The target was the HTH-type transcriptional regulator TtuA from Hyphomicrobiales, possibly just one domain of it.

Target sequence (residues cited without a prefix): MQFGIVFMELRQLSYFVAVAEELHFGRAAMRVNIAQPALSTQVQALEKGLGVQLLTRSTRKVELTRAGEVFYDRCVRMLGELDLSAEMARAAGGGCWFPRRTEPVRRIISIEN

Starting antibody Fv (heavy chain H:, light chain L:, each numbered sequentially): VH: QVQLQESGPGLVAPSQSLSITCTVSGFSLTRFGVNWVRQPPGKGLEWLGMIWASGETSYNSALKSRLSISKDNSKSQVFLKMNSLHTDDTARYYCARSRMMNLAYWGQGTTVTVSS VL: DIVLTQSPASLSASVGETVTITCRASGNIDNMLAWYQQKQGKSPQLLVYYASRLLDGVPSRFSGSGSGTQYSLKINSLQPDDFGSYYCQHVSDSSTFGGGTKLEIK

Computed backbone of the complex, before any changes:
Amino acid sequence: MQFGIVFMELRQLSYFVAVAEELHFGRAAMRVNIAQPALSTQVQALEKGLGVQLLTRSTRKVELTRAGEVFYDRCVRMLGELDLSAEMARAAGGGCWFPRRTEPVRRIISIEN
Amino acid sequence: QVQLQESGPGLVAPSQSLSITCTVSGFSLTRFGVNWVRQPPGKGLEWLGMIWASGETSYNSALKSRLSISKDNSKSQVFLKMNSLHTDDTARYYCARSRMMNLAYWGQGTTVTVSS
Amino acid sequence: DIVLTQSPASLSASVGETVTITCRASGNIDNMLAWYQQKQGKSPQLLVYYASRLLDGVPSRFSGSGSGTQYSLKINSLQPDDFGSYYCQHVSDSSTFGGGTKLEIK
């Protein structure tokens, strides 16, 4: 197997999205419950791994680059799909994985089986 | 997919309080902030305030003493409360979700009339 | 607090014309400015953010420009669908809207 893919952590994507929506590292750090320097370091690590800047800090405010906007829209979709997938897995797992058969069934199973 | 819907009382008497609920779907309130904007009949847009994804709030300075914004993340609801209503508070009230702080998604709005 | 002065307050134009709407800020807002379109009876819709970036799906005949305290929205070759009201907004922790510009068909 060839490794041509940049290694990224899901927490880095969440941190980047938080910064993008707060446009403020301090508020974003509060939201994700870490220290502001750690948040900044993780976003910088994400940028380094991608080889592009996602944010500019040359203005008086935090702003997304064009690459940052593209990546943000994709991150929002990926994180949303992950959240939905986890919810669906929990619903299926909590749905009673018994055989068929018997009695007060709150819902059931048609696959398994 | 992203949807916002305002629900309010329609008609309210002066001096009473206004409560409006914004119910959202297609996104999490832990990831996106929500803004409140109103528009009096025939007039322009007025920003009222917002609640950030973090839970922190910001308000229009002219209205701050009468406004309260809160949310329930688990119910996907944002609440606007305004006290001491006047007839000048008659307006269409919108909630809107941010995209990098810009208001990219709007509800349809709900009309509130303040009258005796 | 930043005050936005939008001009003109109203404007009549014909299909095919090019119009420019301006928004002047009381202080430097570093391109933290958005433009919205509102058609009669509808909710506002975002057109431009960061002064000059078009939201995906907005026709390229719309363009935003400016810096510092002076900003403009230009609409080339007006279409029937472009008539309505336009608002600028200073995007901030304490946001404000301009007074609006009503664009009417001549």

All structures and outcomes here came from computational prediction, not from measurement.

## Variant 1: two arginines

Changing H:Arg99 to Lys and L:Arg53 to Asp greatly reduced predicted binding relative to the starting baseline. H:Arg99 had lain against Tyr72 and paired with Asp73, while L:Arg53 formed salt bridges to Glu63 and Glu69 and hydrogen-bonded to the Leu64 backbone. Aspartate would probably be repelled by those glutamates, but the variant could not be placed reliably.

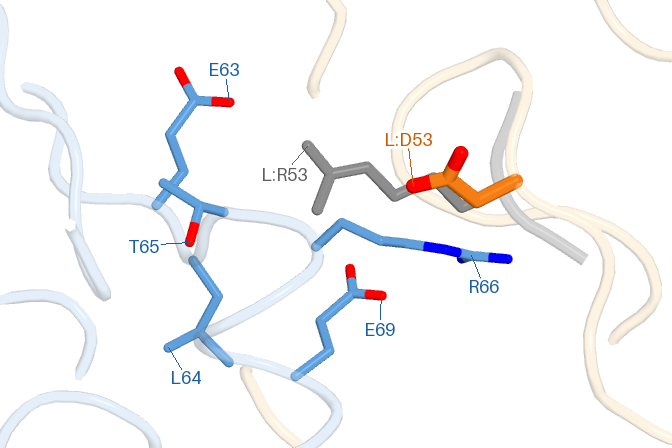
L:Arg53 to Asp near Glu63, Leu64 and Glu69, with the old side chain gray, the new one orange and target residues blue. Dashes in these pictures mark polar contacts in a single prediction; the text counts only contacts that most of the models share.

## Variant 2: light-chain loop and framework

L:Asn28 to Leu with L:Tyr49 to Val ranked far worse, leaving the binding mode uncertain. L:Asn28, in CDR-L1, had no lasting target contact, whereas the framework residue L:Tyr49 rested on Glu69 and hydrogen-bonded to it. Valine lacks both the reach and the hydroxyl, making it the likelier cause.

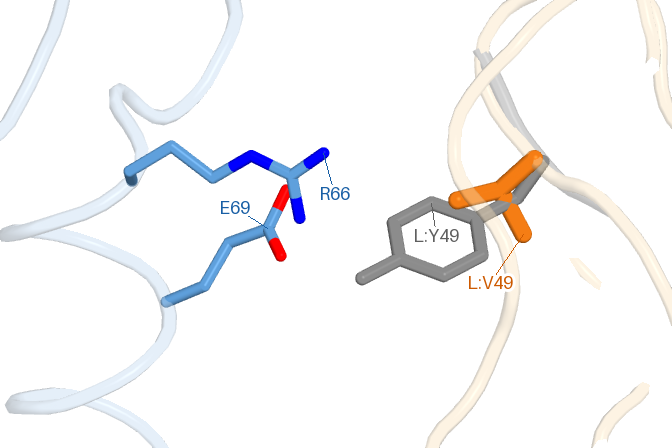
L:Tyr49 to Val, overlaid on the baseline pose beside Arg66 and Glu69.

## Variant 3: CDR-H1 side chains

H:Ser28 to Phe and H:Phe32 to Val gave a predicted gain and became the baseline. The serine had made no consistent contact, but the new ring lay across Gly80, Glu81 and Leu84, where glycine plausibly leaves room on the helix. H:Val32 kept the Val76 contact and gave up Glu21.

Elsewhere, H:Thr30 gained a hydrogen bond to Asp83 and H:Arg99 a salt bridge to Glu69, while H:Ser98 and H:Met100 lost their bonds to Glu21. Neither substitution was tested alone.

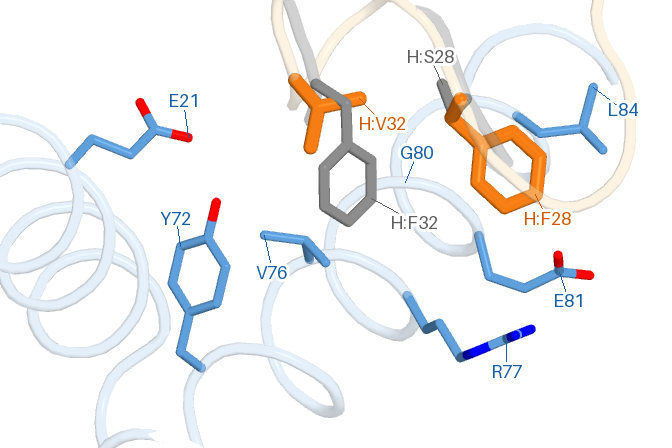
H:Ser28 to Phe and H:Phe32 to Val in the new pose, near Glu21, Val76, Gly80, Glu81 and Leu84.

## Variant 4: positions in both chains

The modelled interaction became much weaker with H:Phe28 to Asn, H:Arg97 to Thr, L:Tyr50 to Pro and L:Arg53 to Lys. These removed the ring over Gly80, a glancing contact with Val76, the tyrosine touching Leu23 and the Ala20 backbone, and the arginine bridging Glu63 and Glu69. Proline may also have distorted CDR-L2, but no dependable pose emerged to distinguish these possibilities.

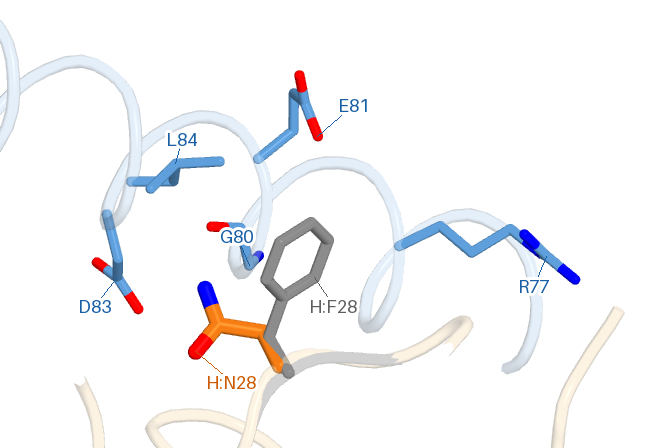
H:Phe28 to Asn, overlaid on the baseline pose near Gly80, Glu81 and Leu84.

## Variant 5: H:Phe28 and H:Arg99

H:Phe28 to Leu plus H:Arg99 to Lys produced a large predicted loss and no clear docking. Both kept the general chemistry, yet leucine offers no flat face to the helix around Gly80, and lysine may span Glu69 and Asp73 less well than arginine's broad guanidinium group.

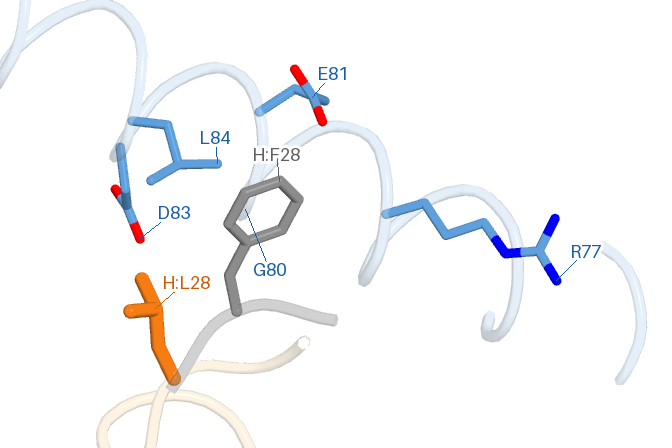
H:Phe28 to Leu beside Gly80, Glu81 and Leu84.

## Variant 6: H:Arg31 and H:Met100

Together, H:Arg31 to Lys and H:Met100 to Ile were predicted to be very harmful. H:Arg31 had linked Ser14, Leu79 and Asp83, and H:Met100 had nestled against Leu64, Glu69 and Tyr72. The new arrangement was unresolved, but lysine's fewer hydrogen-bond donors or isoleucine's branching near the backbone could have spoiled the fit.

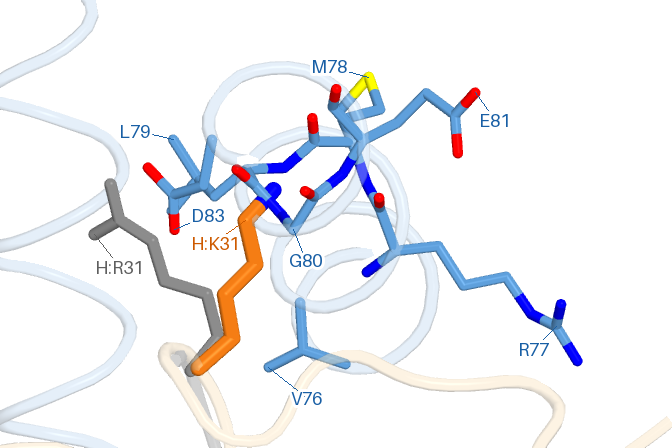
H:Arg31 to Lys, overlaid on the baseline pose near Val76, Leu79 and Asp83.

## Variant 7: two aromatic residues

With H:Phe28 to Gln and L:Tyr50 to Leu, predicted binding fell sharply and the antibody had no settled position. Polar glutamine is probably a poorer cover for Gly80 and Leu84, and leucine cannot supply the tyrosine hydroxyl's likely bond to the Ala20 backbone.

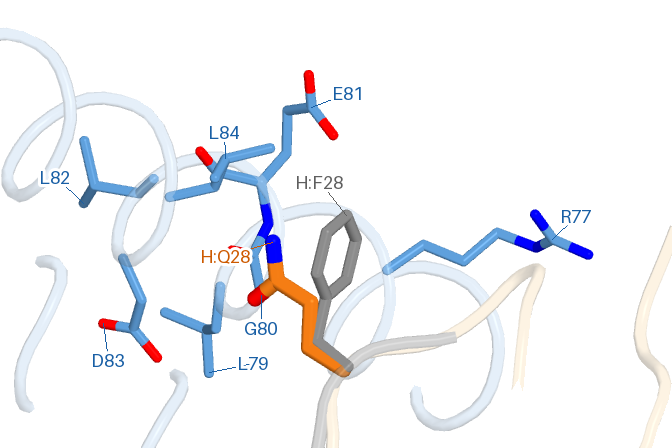
H:Phe28 to Gln, overlaid on the baseline pose near Gly80, Glu81 and Leu84.

## Variant 8: H:Met100 and L:Arg53

H:Met100 to Gln combined with L:Arg53 to His ranked far below the baseline, without a trustworthy pose. Glutamine would bring a polar amide to the site by Leu64 and Tyr72. Histidine, shorter and mostly neutral, would be unlikely to keep the salt bridges to Glu63 and Glu69.

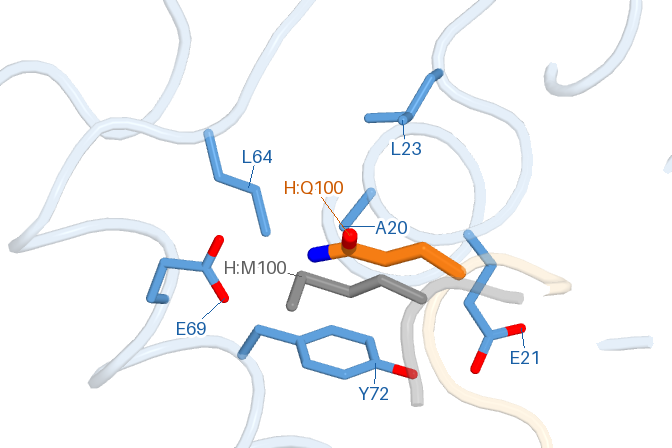
H:Met100 to Gln among Leu64, Glu69 and Tyr72.

## Variant 9: the CDR3 loops

A large predicted loss followed H:Met100 to Ala and L:Ser92 to Leu. L:Ser92 had not engaged the target consistently, while alanine would leave much of the methionine's space by Leu64, Glu69 and Tyr72 empty. That gap was the likelier explanation, although the complex was too uncertain to confirm it.

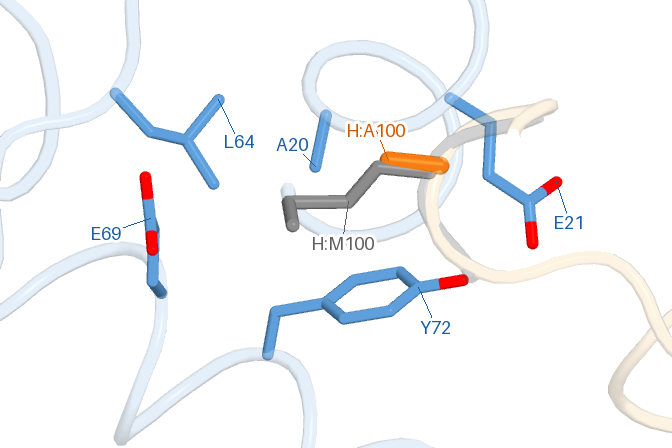
H:Met100 to Ala, overlaid on the baseline pose near Leu64, Glu69 and Tyr72.

## Variant 10: H:Arg31 and L:Arg53

H:Arg31 to Lys with L:Arg53 to Ile weakened the modelled interaction greatly and left its geometry undefined. Lysine could in principle still pair with Asp83, but isoleucine offers no charge to Glu63 and Glu69 and no side-chain hydrogen bond to the Leu64 backbone. Either change may have contributed.

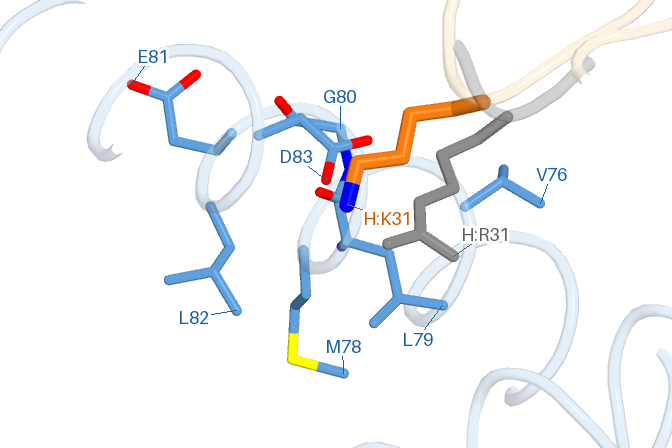
H:Arg31 to Lys, overlaid on the baseline pose beside Leu79, Gly80 and Asp83.

## Variant 11: H:Gly26 and H:Arg99

Substituting H:Gly26 to Pro and H:Arg99 to Ser was predicted to do substantial harm, and no convincing complex formed. Serine cannot replace the salt bridges to Glu69 and Asp73. H:Gly26 had no regular target contact, but a rigid proline there might have reshaped CDR-H1.

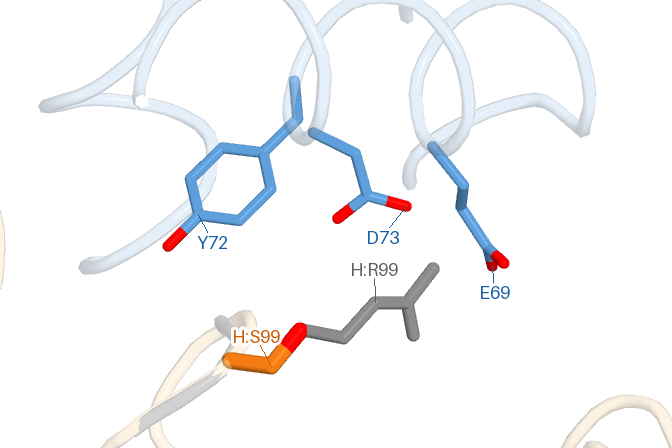
H:Arg99 to Ser, overlaid on the baseline pose near Glu69, Tyr72 and Asp73.

## Variant 12: H:Gly33 and H:Met100

H:Gly33 to Ser and H:Met100 to Phe improved predicted binding, and both were carried forward. Where glycine had made no stable contact, H:Ser33 hydrogen-bonded to Glu21 through both backbone and side chain. H:Phe100 kept the contacts with Leu64, Glu69 and Tyr72, perhaps filling the site better, though its backbone bond to Tyr72 disappeared.

H:Arg99 exchanged its Glu69 salt bridge for contact with Tyr72, and H:Met101 replaced L:Tyr50 against Leu23. The gain could not be divided between the two substitutions.

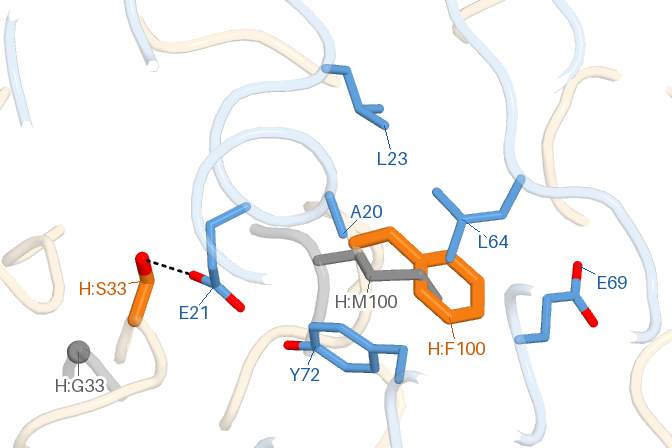
H:Met100 to Phe and H:Gly33 to Ser, with Glu21, Leu64, Glu69 and Tyr72.

## Variant 13: CDR-H2 and the CDR3 loops

The modelled interaction grew stronger with H:Trp52 to Val, H:Met101 to Arg, L:Ser92 to Leu and L:Ser94 to Lys, which together became the baseline. H:Arg101 kept the Leu23 contact and added a salt bridge to Glu22 and a hydrogen bond to the Glu21 backbone, despite the target's positive Arg27 and Arg31 nearby. H:Val52 touched the target's Arg31 rather than Glu22, possibly freeing room for the new arginine.

L:Leu92 reached Leu23, while position L:94 still had no persistent contact. L:Asp93 also paired with Arg27, and L:Met32 met Lys61 and Glu63. Leucine at L:92 was thus acceptable here, pointing further to H:Ala100 as the problem in variant 9.

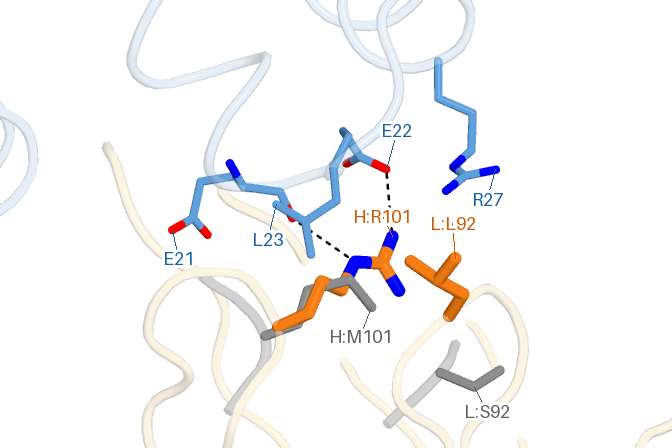
H:Met101 to Arg and L:Ser92 to Leu around Glu21, Glu22, Leu23 and Arg27.

## Variant 14: the CDR1 loops

H:Arg31 to Asn and L:Asp30 to Tyr ranked far worse and could not be docked with confidence. Short, neutral asparagine would lose the Asp83 salt bridge and probably the reach across Ser14, Val76 and Leu79. Tyrosine also removed a negative charge that had sat against Arg60.

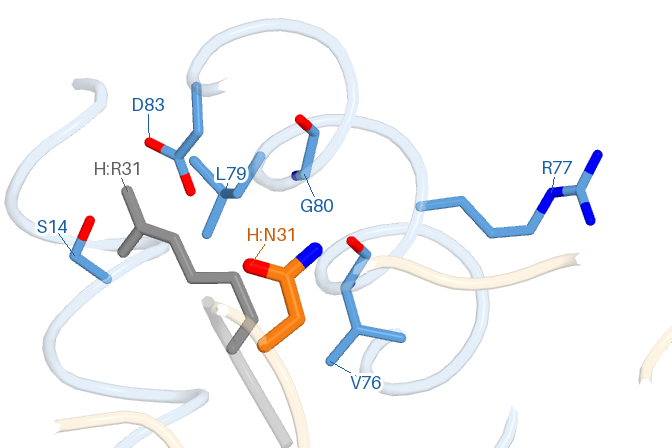
H:Arg31 to Asn, overlaid on the baseline pose near Ser14, Val76, Leu79 and Asp83.

## Variant 15: H:Ser33 and CDR-L1

Predicted binding was reduced by H:Ser33 to Trp, L:Asn28 to Arg, L:Asp30 to Glu and L:Asn31 to Asp. None of the new residues held a target contact, so the bonds to Glu21 vanished along with these positions' contacts near Arg60 and Lys61. The antibody shifted, possibly to accommodate tryptophan. H:Phe28 picked up Arg77, but H:Thr30 lost its bond to Asp83, and H:Arg31 and H:Val32 left Val76.

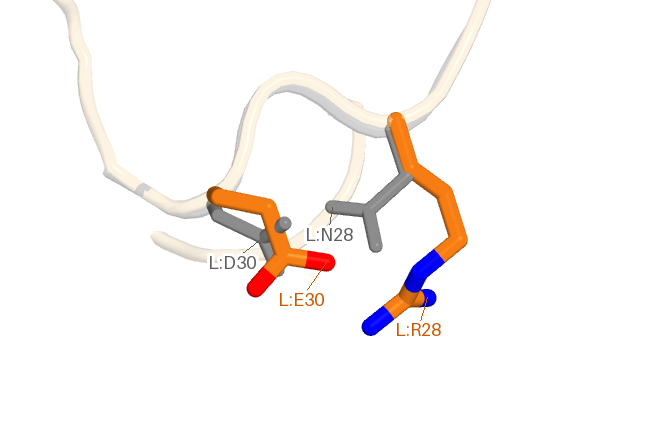
L:Asp30 to Glu and L:Asn28 to Arg in the new pose, with no target residue near enough to draw.

## Variant 16: four heavy-chain positions

H:Val32 to Phe, H:Val52 to Phe, H:Phe100 to Leu and H:Arg101 to Met brought a steep predicted loss, with no well-defined pose. Methionine gave up the polar links to Glu21 and Glu22, and leucine removed the ring beside Leu64 and Tyr72. Crowding near Val76 or the target's Arg31 was also possible, although earlier baselines had accommodated aromatics at H:32 and H:52.

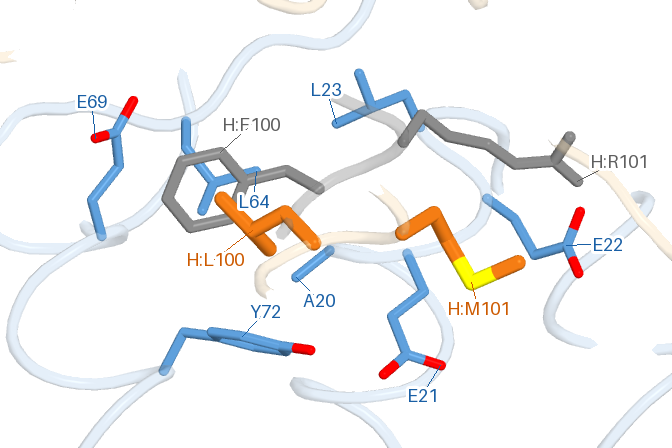
H:Phe100 to Leu and H:Arg101 to Met near Glu21, Glu22, Leu23, Leu64 and Tyr72.

## Variant 17: adjacent CDR-H1 residues

H:Thr30 to Leu and H:Arg31 to Ser made the modelled interaction far weaker. H:Leu30 touched Asp83 and Leu84, and H:Ser31 bonded to the Val76 backbone, but Asp83 lost both its hydrogen bond and its salt bridge. The pose moved, and H:Ser33 let go of Glu21. The added hydrophobic contact apparently could not make up for these polar links.

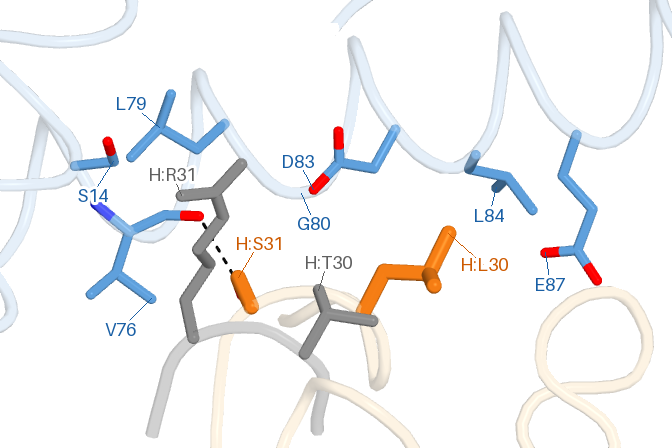
H:Arg31 to Ser and H:Thr30 to Leu near Ser14, Val76, Asp83 and Leu84.

## Variant 18: polar positions in both chains

H:Thr30 to Leu, H:Ser33 to Arg, H:Glu56 to Lys and L:Tyr49 to Phe were jointly predicted to be very harmful. H:Arg33 formed a salt bridge with Glu21 but brought positive charge near the target's Arg31, which also lost its pairing with H:Glu56. H:Lys56 only grazed Glu112. Lacking hydroxyls, H:Leu30 and L:Phe49 dropped the hydrogen bonds to Asp83 and Glu69, and the pose shifted. One new salt bridge seemed a poor trade for these losses.

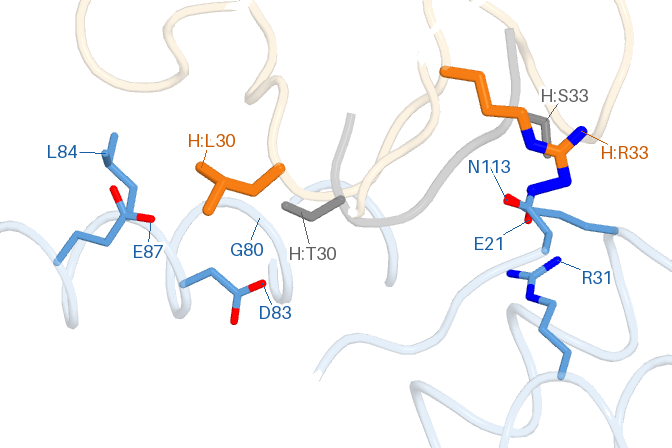
H:Thr30 to Leu and H:Ser33 to Arg near the target's Glu21, Arg31, Asp83 and Leu84.

## What the predictions favored

Variant 13 was the best design overall. It combined the substitutions of variants 3, 12 and 13, ranked far better than the start and had a confidently predicted interface.

Final sequence: VH: QVQLQESGPGLVAPSQSLSITCTVSGFFLTRVSVNWVRQPPGKGLEWLGMIVASGETSYNSALKSRLSISKDNSKSQVFLKMNSLHTDDTARYYCARSRFRNLAYWGQGTTVTVSS VL: DIVLTQSPASLSASVGETVTITCRASGNIDNMLAWYQQKQGKSPQLLVYYASRLLDGVPSRFSGSGSGTQYSLKINSLQPDDFGSYYCQHVLDKSTFGGGTKLEIK

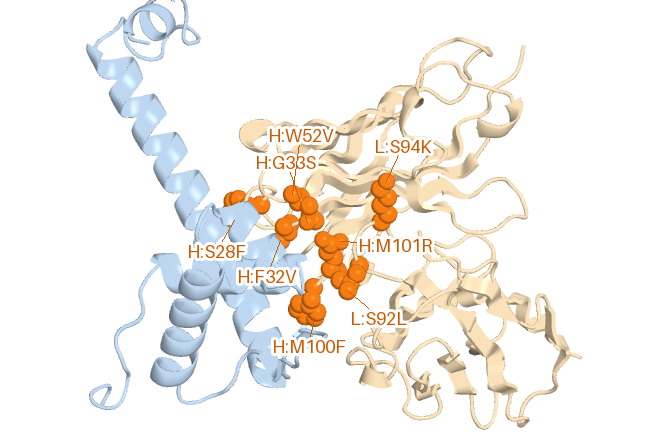
The final complex, with the target pale blue, the binder pale orange and side chains that differ from the start as orange spheres.

The predictions favored arginines facing the target's acidic residues: H:Arg31 at Asp83, H:Arg99 at Asp73, H:Arg101 at Glu22, and L:Arg53 at Glu63 and Glu69. Conversely, H:Glu56 and L:Asp93 met the target's Arg31 and Arg27. Hydroxyl groups suited H:30, H:33 and L:49, bonding to Asp83, Glu21 and Glu69.

Phenylalanine was favored at H:28, over Gly80 and Leu84, and at H:100, against Leu64 and Tyr72. Smaller hydrophobic residues completed the interface, with H:Val32 on Val76, H:Val52 on the target's Arg31 and L:Leu92 on Leu23, while L:Tyr50 lay by Glu63 and Leu64.

Because substitutions always came in groups, these individual preferences were inferences. The predictions argued against replacing the interface arginines, even with lysine, removing those hydroxyls or either tyrosine in the L:49–L:50 pair, putting bulky residues at H:33, and using small, polar or branched aliphatic side chains at H:100.